Interviewer: Which surface does this antibody Fv cover on the copper-exporting ATPase of Granulibacter bethesdensis?

Target: MTPTTILAIKGMTCEGCVNAVRRILLAVPGVSDASVTLGRAEISGGETARLMEAVRDAGFGAEILATE

Starting Fv: VH: EVKLVESGGGLVQPGGSLKLSCAASGISIGISFMSWVRQTPEKRLEWVAYIFGGSSYTYYPDTVKGRFTISRDNAKNSLYLQMSSLRSEDTAMYYCARERFPDDDLGPANVWGAGTTVTVSS VL: DIQMTQSPSSLSASLGGKVTITCKASQDISKSVAWYQHKPGKGPRLLIQYASKLQPDIPSRFTGSGSGRDYSFSISNLEPEDIAIYYCLQDYRRPTFGGGTQLEIK

The predicted pose of the binder on its target:
Amino acid sequence: MTPTTILAIKGMTCEGCVNAVRRILLAVPGVSDASVTLGRAEISGGETARLMEAVRDAGFGAEILATE
Amino acid sequence: EVKLVESGGGLVQPGGSLKLSCAASGISIGISFMSWVRQTPEKRLEWVAYIFGGSSYTYYPDTVKGRFTISRDNAKNSLYLQMSSLRSEDTAMYYCARERFPDDDLGPANVWGAGTTVTVSS
Amino acid sequence: DIQMTQSPSSLSASLGGKVTITCKASQDISKSVAWYQHKPGKGPRLLIQYASKLQPDIPSRFTGSGSGRDYSFSISNLEPEDIAIYYCLQDYRRPTFGGGTQLEIK
């Protein structure tokens, strides 16, 4: 299994936001999967710093909850 | 009045290259999610590239990955699609599309151009 | 990628009638489906998002419903301007379209 990053994501207020965050994360190089629910994402692959940058660049807040 | 206008389509031989442009007016494309979508002669719609935010994060399906490059120039309020190694199956009407962002009503693309035709024929 | 199986591929109906188009997703997409109308010489027009949310300025005779993998789109009181190709789209993950439905009116 590739490394897993768990993020808390601020600013997700609707299903459209959840879908947008999912697509953002899936576009980061090295990401194989992203499971996103309101306020939370679990990401397989990708560099954690790049995941954080992508989410913040799209206008959401992000904090690391866990990395594996 | 929000408008997207595509240009740069034409007839090209297989293996050739073409660059499409999309000029936006009436709004800034800023950090908006922008896309290129094509309609094939069989009337199938296919998402072929999209770009997010103020950064260079992009996505391409496997059918075009490595051959197509999406980019934007915010100073010119314009989106581009550089296509190379073109194949006959790339023949389509190409549309520029914009999602609403960062407003609360996020959703699928709701602003589209009228398209530009690309024909790849030997 | 998530496949969207749209049916039928074509429809013919009378003015004032009602038609229904379906899309089935290859997995649960949590109502993340949109419906587009496409006419020659124009870009696609978003009619409905999130399975049933009607877009501004779209007449209420366009309706959508569904959940899980199964979604429906209906047009009632058909008018001549409804002649178009209609597409479903999922945006739960990387976007994919259904195959489209050509609507004709007799």

Designer: Mostly two helices, with an adjoining loop and strand. The structures and every shift in binding are predictions, not measurements. H: and L: mark the binder's heavy and light chains, unprefixed residues are the target's, and numbering is sequential along each chain.

Interviewer: What about H: phenylalanine 33 to methionine, H: glutamate 99 to aspartate and L: aspartate 91 to glutamine?

Designer: H:Phe33, in CDR-H1, rests on Ile24. In the CDR3 loops, H:Glu99 salt-bridges Arg23 and L:Asp91 hydrogen-bonds Asn19. Predicted affinity is lower. The bridge survives, but methionine leaves Ile24 and glutamine trades Asn19 for Arg23, either of which may hurt.

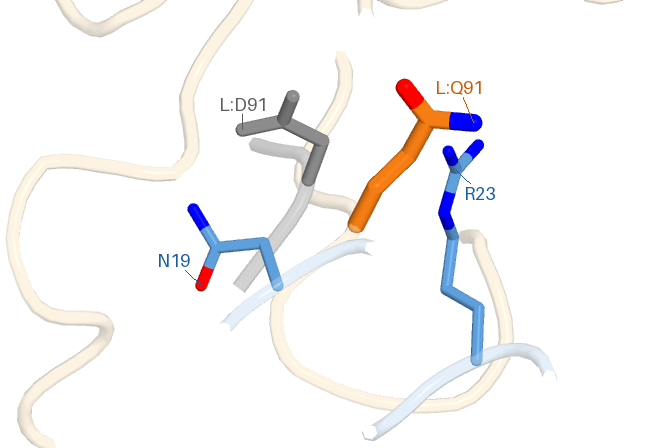
L: aspartate 91 to glutamine near Asn19 and Arg23, with the old side chain gray, the new orange and target residues blue. In every panel, a dashed line is a polar contact in that particular model; only those that persist from model to model count as bonds in the text.

Interviewer: And H: phenylalanine 33 to leucine, H: glycine 53 to serine and L: tyrosine 92 to alanine?

Designer: Besides the Ile24 contact, H:Gly53 grazes Asp57, and L:Tyr92 lies against Arg22 with a backbone hydrogen bond. Predicted affinity is far lower. No reliable complex emerges, so lost aromatic packing is only a guess.

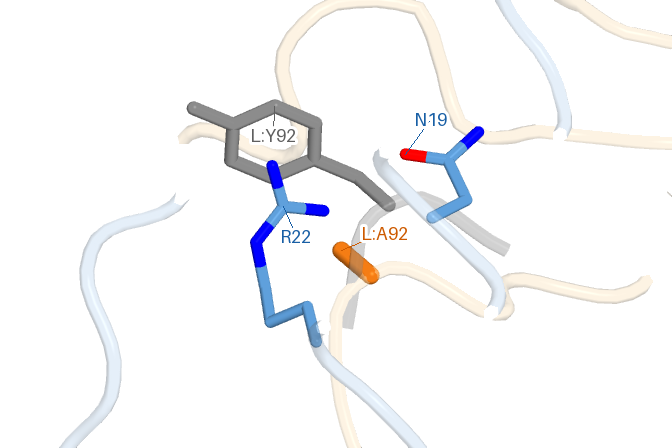
L: tyrosine 92 to alanine, beside Asn19 and Arg22.

Interviewer: Suppose we take H: phenylalanine 33 to arginine, H: serine 55 to tyrosine and L: arginine 93 to glutamate?

Designer: H:Phe33 covers Ile24, H:Ser55 hydrogen-bonds Asp57, and L:Arg93 touches Leu26 and salt-bridges Asp33. This mutant has much lower predicted affinity and no dependable placement. Glutamate could repel Asp33, while arginine would suit hydrophobic Ile24 poorly.

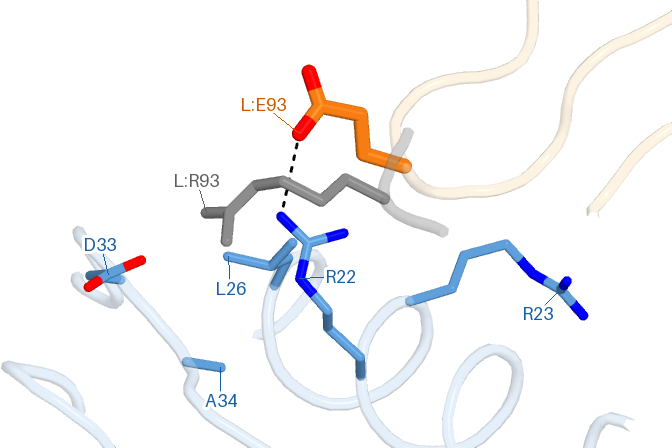
L: arginine 93 to glutamate, near Leu26 and Asp33.

Interviewer: How about L: isoleucine 29 to valine, L: serine 32 to leucine and L: tyrosine 92 to leucine?

Designer: In CDR-L1, L:Ile29 makes no lasting contact and L:Ser32 hydrogen-bonds Asn19; L:Tyr92 flanks Arg22. Predicted affinity is far lower, with the binding mode unresolved. Both mutants lacking that tyrosine fare badly, hinting that its ring matters.

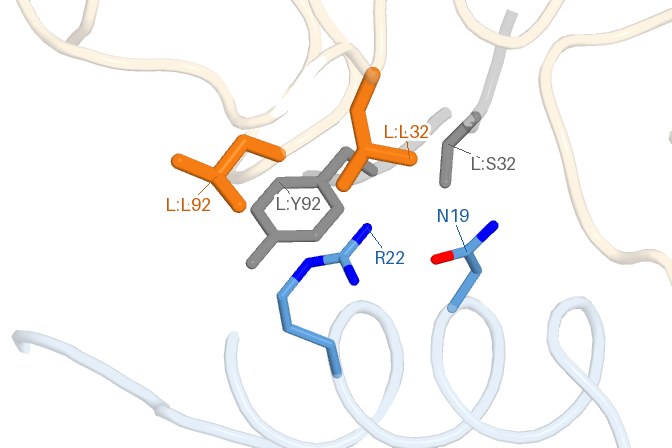
L: tyrosine 92 to leucine and L: serine 32 to leucine, with Asn19 and Arg22.

Interviewer: What of H: phenylalanine 52 to isoleucine, H: serine 55 to glycine and L: aspartate 91 to glutamate?

Designer: H:Phe52, in CDR-H2, spans Ile24 and Ala27, while H:Ser55 bonds to Asp57 and L:Asp91 to Asn19. Predicted affinity comes out lower. The longer glutamate salt-bridges Arg23, but losing the Ala27 and Asp57 contacts may outweigh that.

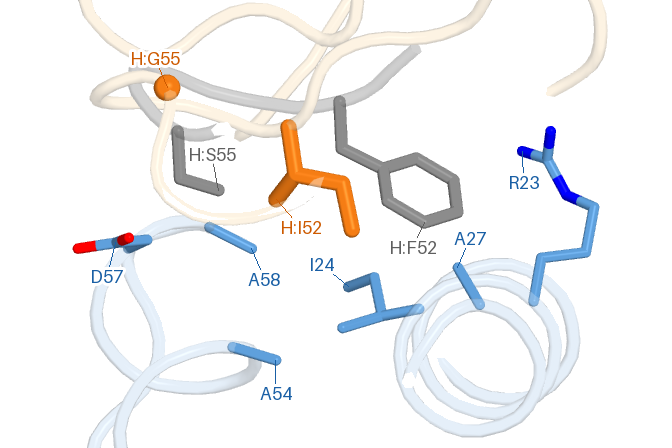
H: phenylalanine 52 to isoleucine and H: serine 55 to glycine, near Ile24, Ala27 and Asp57.

Interviewer: And H: leucine 106 to proline alone?

Designer: This CDR-H3 leucine sits against Gly16, Cys17 and Ala20. Predicted affinity is higher, making this the running best. Proline meets Cys14, Gly16 and Cys17, while H:Phe101 picks up Ala20. The compact ring may steady the loop against these small residues.

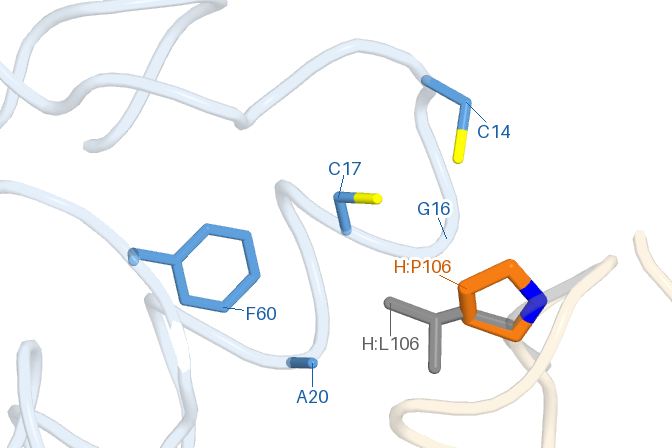
H: leucine 106 to proline, beside Cys14, Gly16, Cys17 and Ala20.

Interviewer: On that background, H: phenylalanine 33 to tyrosine, L: serine 32 to phenylalanine and L: aspartate 91 to glutamate?

Designer: H:Phe33 now touches Ala20 and Ile24, L:Ser32 bonds to Asn19, and L:Asp91 skims Asn19 and Arg23. The result is lower predicted affinity. L:Phe32 covers Glu15 and Asn19, and glutamate bridges Arg23. However, tyrosine loses Ala20 and L:Tyr92 its bond to Arg22, which may cost more.

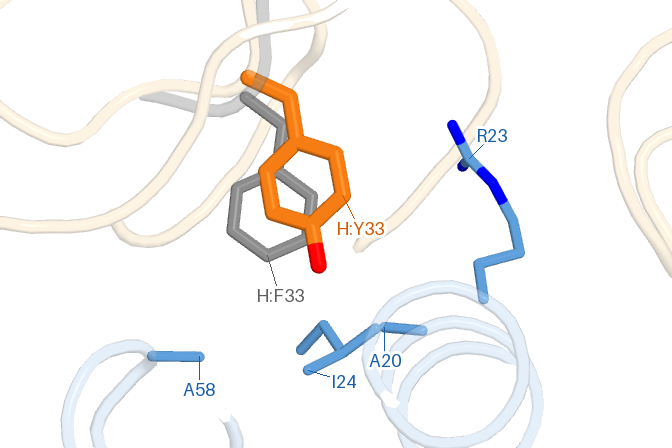
H: phenylalanine 33 to tyrosine, with Ala20, Arg23 and Ile24.

Interviewer: What does H: phenylalanine 33 to tyrosine do by itself?

Designer: The original ring contacts Ala20 and Ile24. Predicted affinity is lower. Tyrosine keeps only Ile24, and L:Pro95 leaves Arg23. In this setting, the added hydroxyl apparently finds no partner to repay its burial.

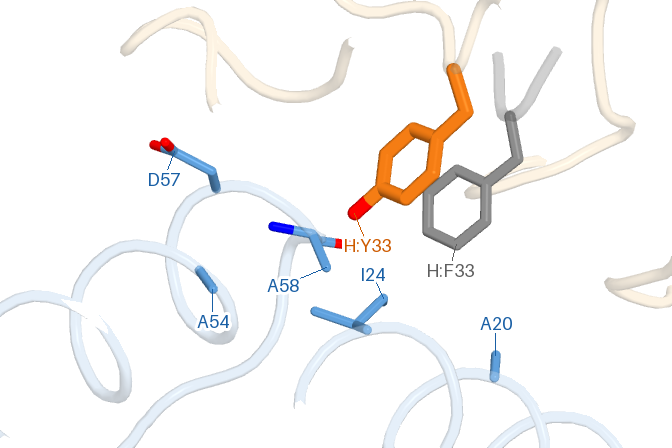
H: phenylalanine 33 to tyrosine, near Ala20, Ile24 and Asp57.

Interviewer: Then H: glutamate 99 to aspartate, L: tyrosine 50 to leucine and L: arginine 93 to tyrosine?

Designer: The outgoing residues bridge Arg23, touch Glu15, and engage Leu26 and Asp33, respectively. Together the replacements give lower predicted affinity. Those partners remain, but the Asp33 salt bridge becomes a hydrogen bond, plausibly a weaker link.

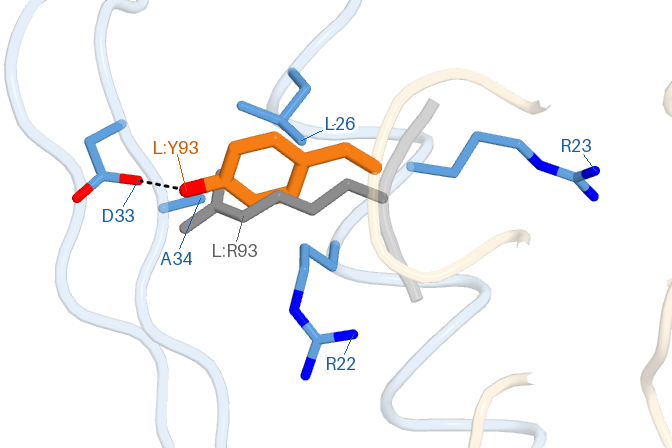
L: arginine 93 to tyrosine, beside Leu26 and Asp33.

Interviewer: Consider H: phenylalanine 52 to leucine, H: phenylalanine 101 to isoleucine and L: arginine 94 to tyrosine.

Designer: H:Phe52 covers Ile24 and Ala27, H:Phe101 meets Ala20, Ala58 and Phe60, and L:Arg94 hydrogen-bonds the Leu26 backbone. Predicted affinity is lower here. Leucine only brushes its partners, isoleucine retains just Ala20, and tyrosine disengages, so a thinner interface is the likely cause.

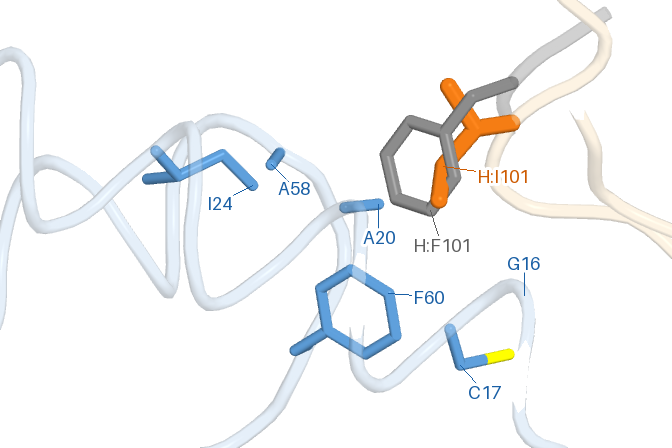
H: phenylalanine 101 to isoleucine, among Ala20, Ala58 and Phe60.

Interviewer: And H: phenylalanine 101 to isoleucine with H: proline 102 to arginine and L: aspartate 91 to serine?

Designer: H:Phe101 has those same partners, H:Pro102 grazes Ala58, and L:Asp91 skims Asn19 and Arg23. The mutant's predicted affinity is lower. All the new residues make only faint contact; isoleucine probably cannot fill the ring's space.

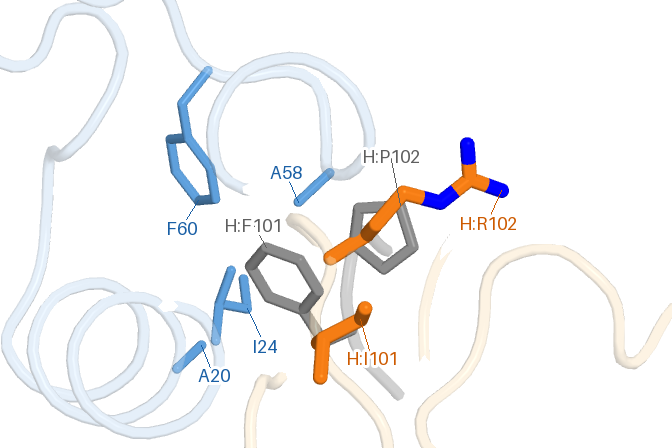
H: phenylalanine 101 to isoleucine and H: proline 102 to arginine, near Ala20, Ala58 and Phe60.

Interviewer: What about H: serine 55 to arginine, L: aspartate 91 to asparagine and L: proline 95 to glutamate?

Designer: H:Ser55 now just brushes Asp57, L:Asp91 remains marginal, and L:Pro95 leans on Arg23. Predicted affinity is about unchanged, so the running best stands. Arginine bridges Glu53 and glutamate bridges Arg23, but H:Phe101 loses Ala20, perhaps offsetting them.

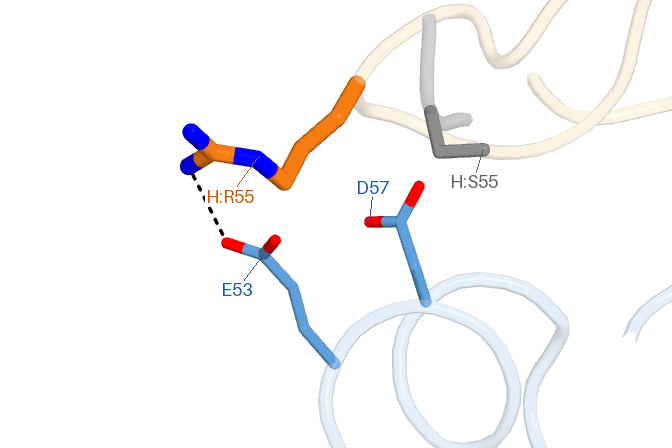
H: serine 55 to arginine, with Glu53 and Asp57.

Interviewer: How does H: tyrosine 50 to lysine fare?

Designer: This CDR-H2 tyrosine hydrogen-bonds Arg23. Predicted affinity is far lower, and the complex cannot be placed with confidence. Lysine removes the ring and presumably sets one positive charge against another.

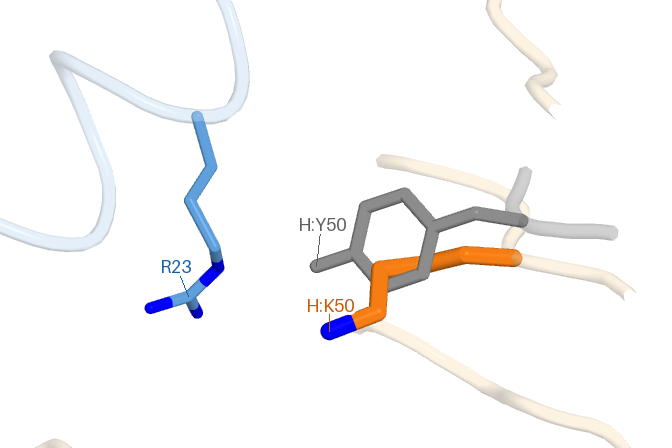
H: tyrosine 50 to lysine, beside Arg23.

Interviewer: And H: serine 55 to lysine?

Designer: The serine makes glancing contact with Asp57. Predicted affinity hardly moves, and serine stays. Lysine bridges Glu53 and bonds to Asp57 through its backbone, as arginine does. Such bridges may barely repay the water they displace.

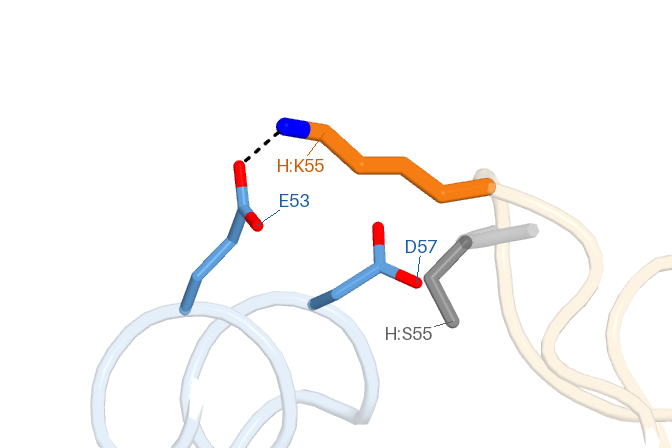
H: serine 55 to lysine, with Glu53 and Asp57.

Interviewer: Take H: phenylalanine 52 to leucine, H: tyrosine 57 to isoleucine and L: serine 32 to phenylalanine.

Designer: H:Phe52 covers Ile24 and Ala27, and L:Ser32 bonds to Asn19. H:Tyr57 hydrogen-bonds Glu53 and the Arg50 backbone, and touches Ala54. Predicted affinity is higher, and all three enter the running best. Leucine keeps Ile24, isoleucine nestles among Ala27, Val28 and Ala54, and phenylalanine covers Glu15 and Asn19. Better hydrophobic packing may explain it, though no replacement is isolated.

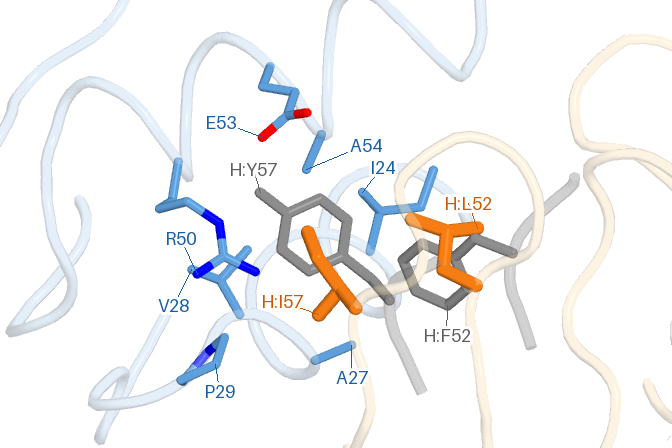
H: tyrosine 57 to isoleucine and H: phenylalanine 52 to leucine, near Ile24, Ala27, Val28 and Ala54.

Interviewer: From there, H: tyrosine 50 to methionine?

Designer: The tyrosine now only grazes Ala27. Even so, predicted affinity is lower. Methionine reaches Arg23, but H:Ile57 loses Ala27 and Val28, and L:Arg94 its bond to Leu26. The ring may help position its neighbours.

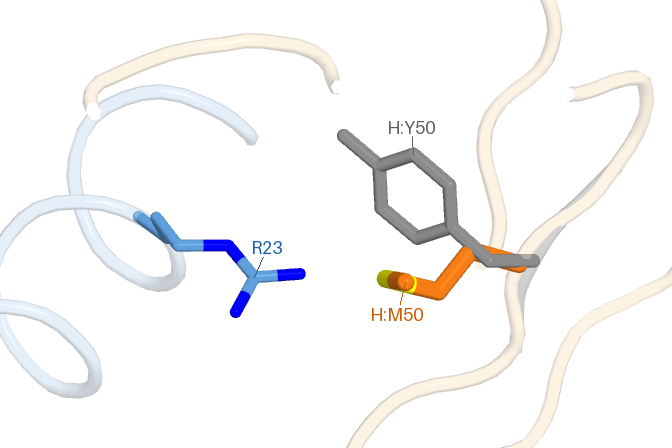
H: tyrosine 50 to methionine near Arg23, with the old binder overlaid on the new pose.

Interviewer: What of H: phenylalanine 33 to histidine, H: proline 102 to glutamate and L: arginine 94 to lysine?

Designer: H:Phe33 contacts Arg23, Ile24 and Ala27, and H:Pro102 meets Phe60. L:Arg94 hydrogen-bonds the backbones of Leu26 and Val31. This gives lower predicted affinity. Histidine merely skims Ile24, and the others disengage. Lysine probably cannot reproduce arginine's spread of hydrogen-bond donors.

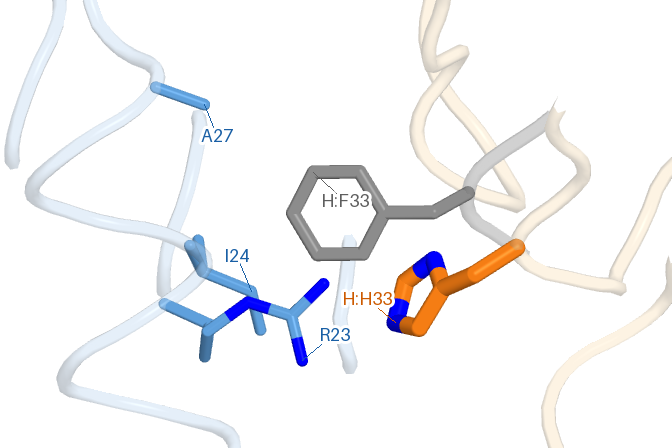
H: phenylalanine 33 to histidine, with Arg23, Ile24 and Ala27.

Interviewer: And H: phenylalanine 33 to tyrosine, H: proline 102 to glycine and L: aspartate 91 to glutamate?

Designer: The heavy-chain residues have those same contacts, and L:Asp91 makes a backbone hydrogen bond with Asn19. Predicted affinity is higher, so all three are kept. Tyrosine holds Ile24 and now hydrogen-bonds Asp57, glutamate adds an Arg23 salt bridge, and glycine brushes Ile24 and Ala58. Glycine or the reshaped CDR-H2 may let the hydroxyl find the partner it previously lacked, but individual contributions are unknown.

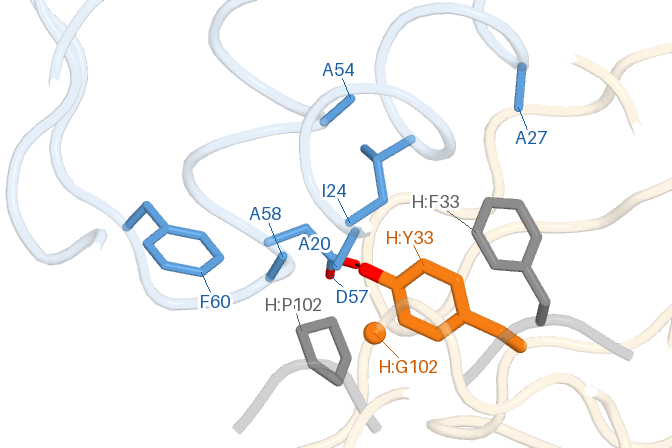
H: phenylalanine 33 to tyrosine and H: proline 102 to glycine, near Ile24, Asp57 and Phe60.

Interviewer: Which design is best overall?

Designer: That last mutant, with far higher predicted affinity than the start and a confidently modelled interface. It carries H:Tyr33, H:Leu52, H:Ile57, H:Gly102, H:Pro106, L:Phe32 and L:Glu91.

Final Fv: VH: EVKLVESGGGLVQPGGSLKLSCAASGISIGISYMSWVRQTPEKRLEWVAYILGGSSITYYPDTVKGRFTISRDNAKNSLYLQMSSLRSEDTAMYYCARERFGDDDPGPANVWGAGTTVTVSS VL: DIQMTQSPSSLSASLGGKVTITCKASQDISKFVAWYQHKPGKGPRLLIQYASKLQPDIPSRFTGSGSGRDYSFSISNLEPEDIAIYYCLQEYRRPTFGGGTQLEIK

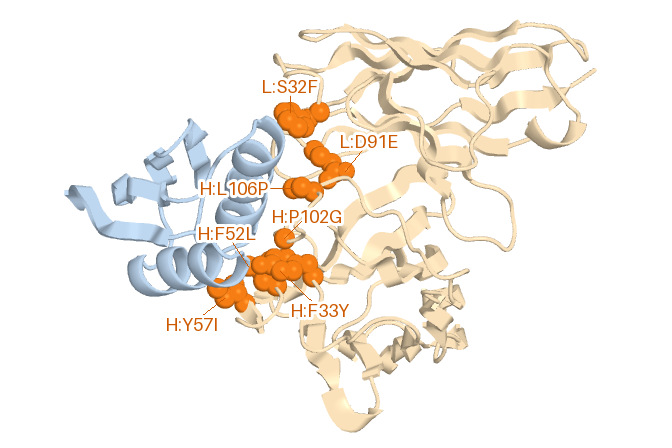
The final complex, target pale blue and binder pale orange, with side chains differing from the start as orange spheres.

Interviewer: So what does this target want from a binder?

Designer: The predictions favor acids at H:99 and L:91 around Arg23, and arginines at L:93 and L:94 for Asp33 and the nearby backbone. They favor rings at H:33 and H:101 over Ile24, at L:92 against Arg22 and at L:32 over Asn19, with aliphatic side chains at H:52 and H:57 around Ala27 and Val28. Most of that evidence comes from combined replacements. Proline at H:106 helps on its own, whereas tyrosine at H:33 appears useful only where its hydroxyl finds a partner.

They argue against replacing H:Tyr50, especially with a positive charge near Arg23, and against counting on a salt bridge from H:55 for any gain.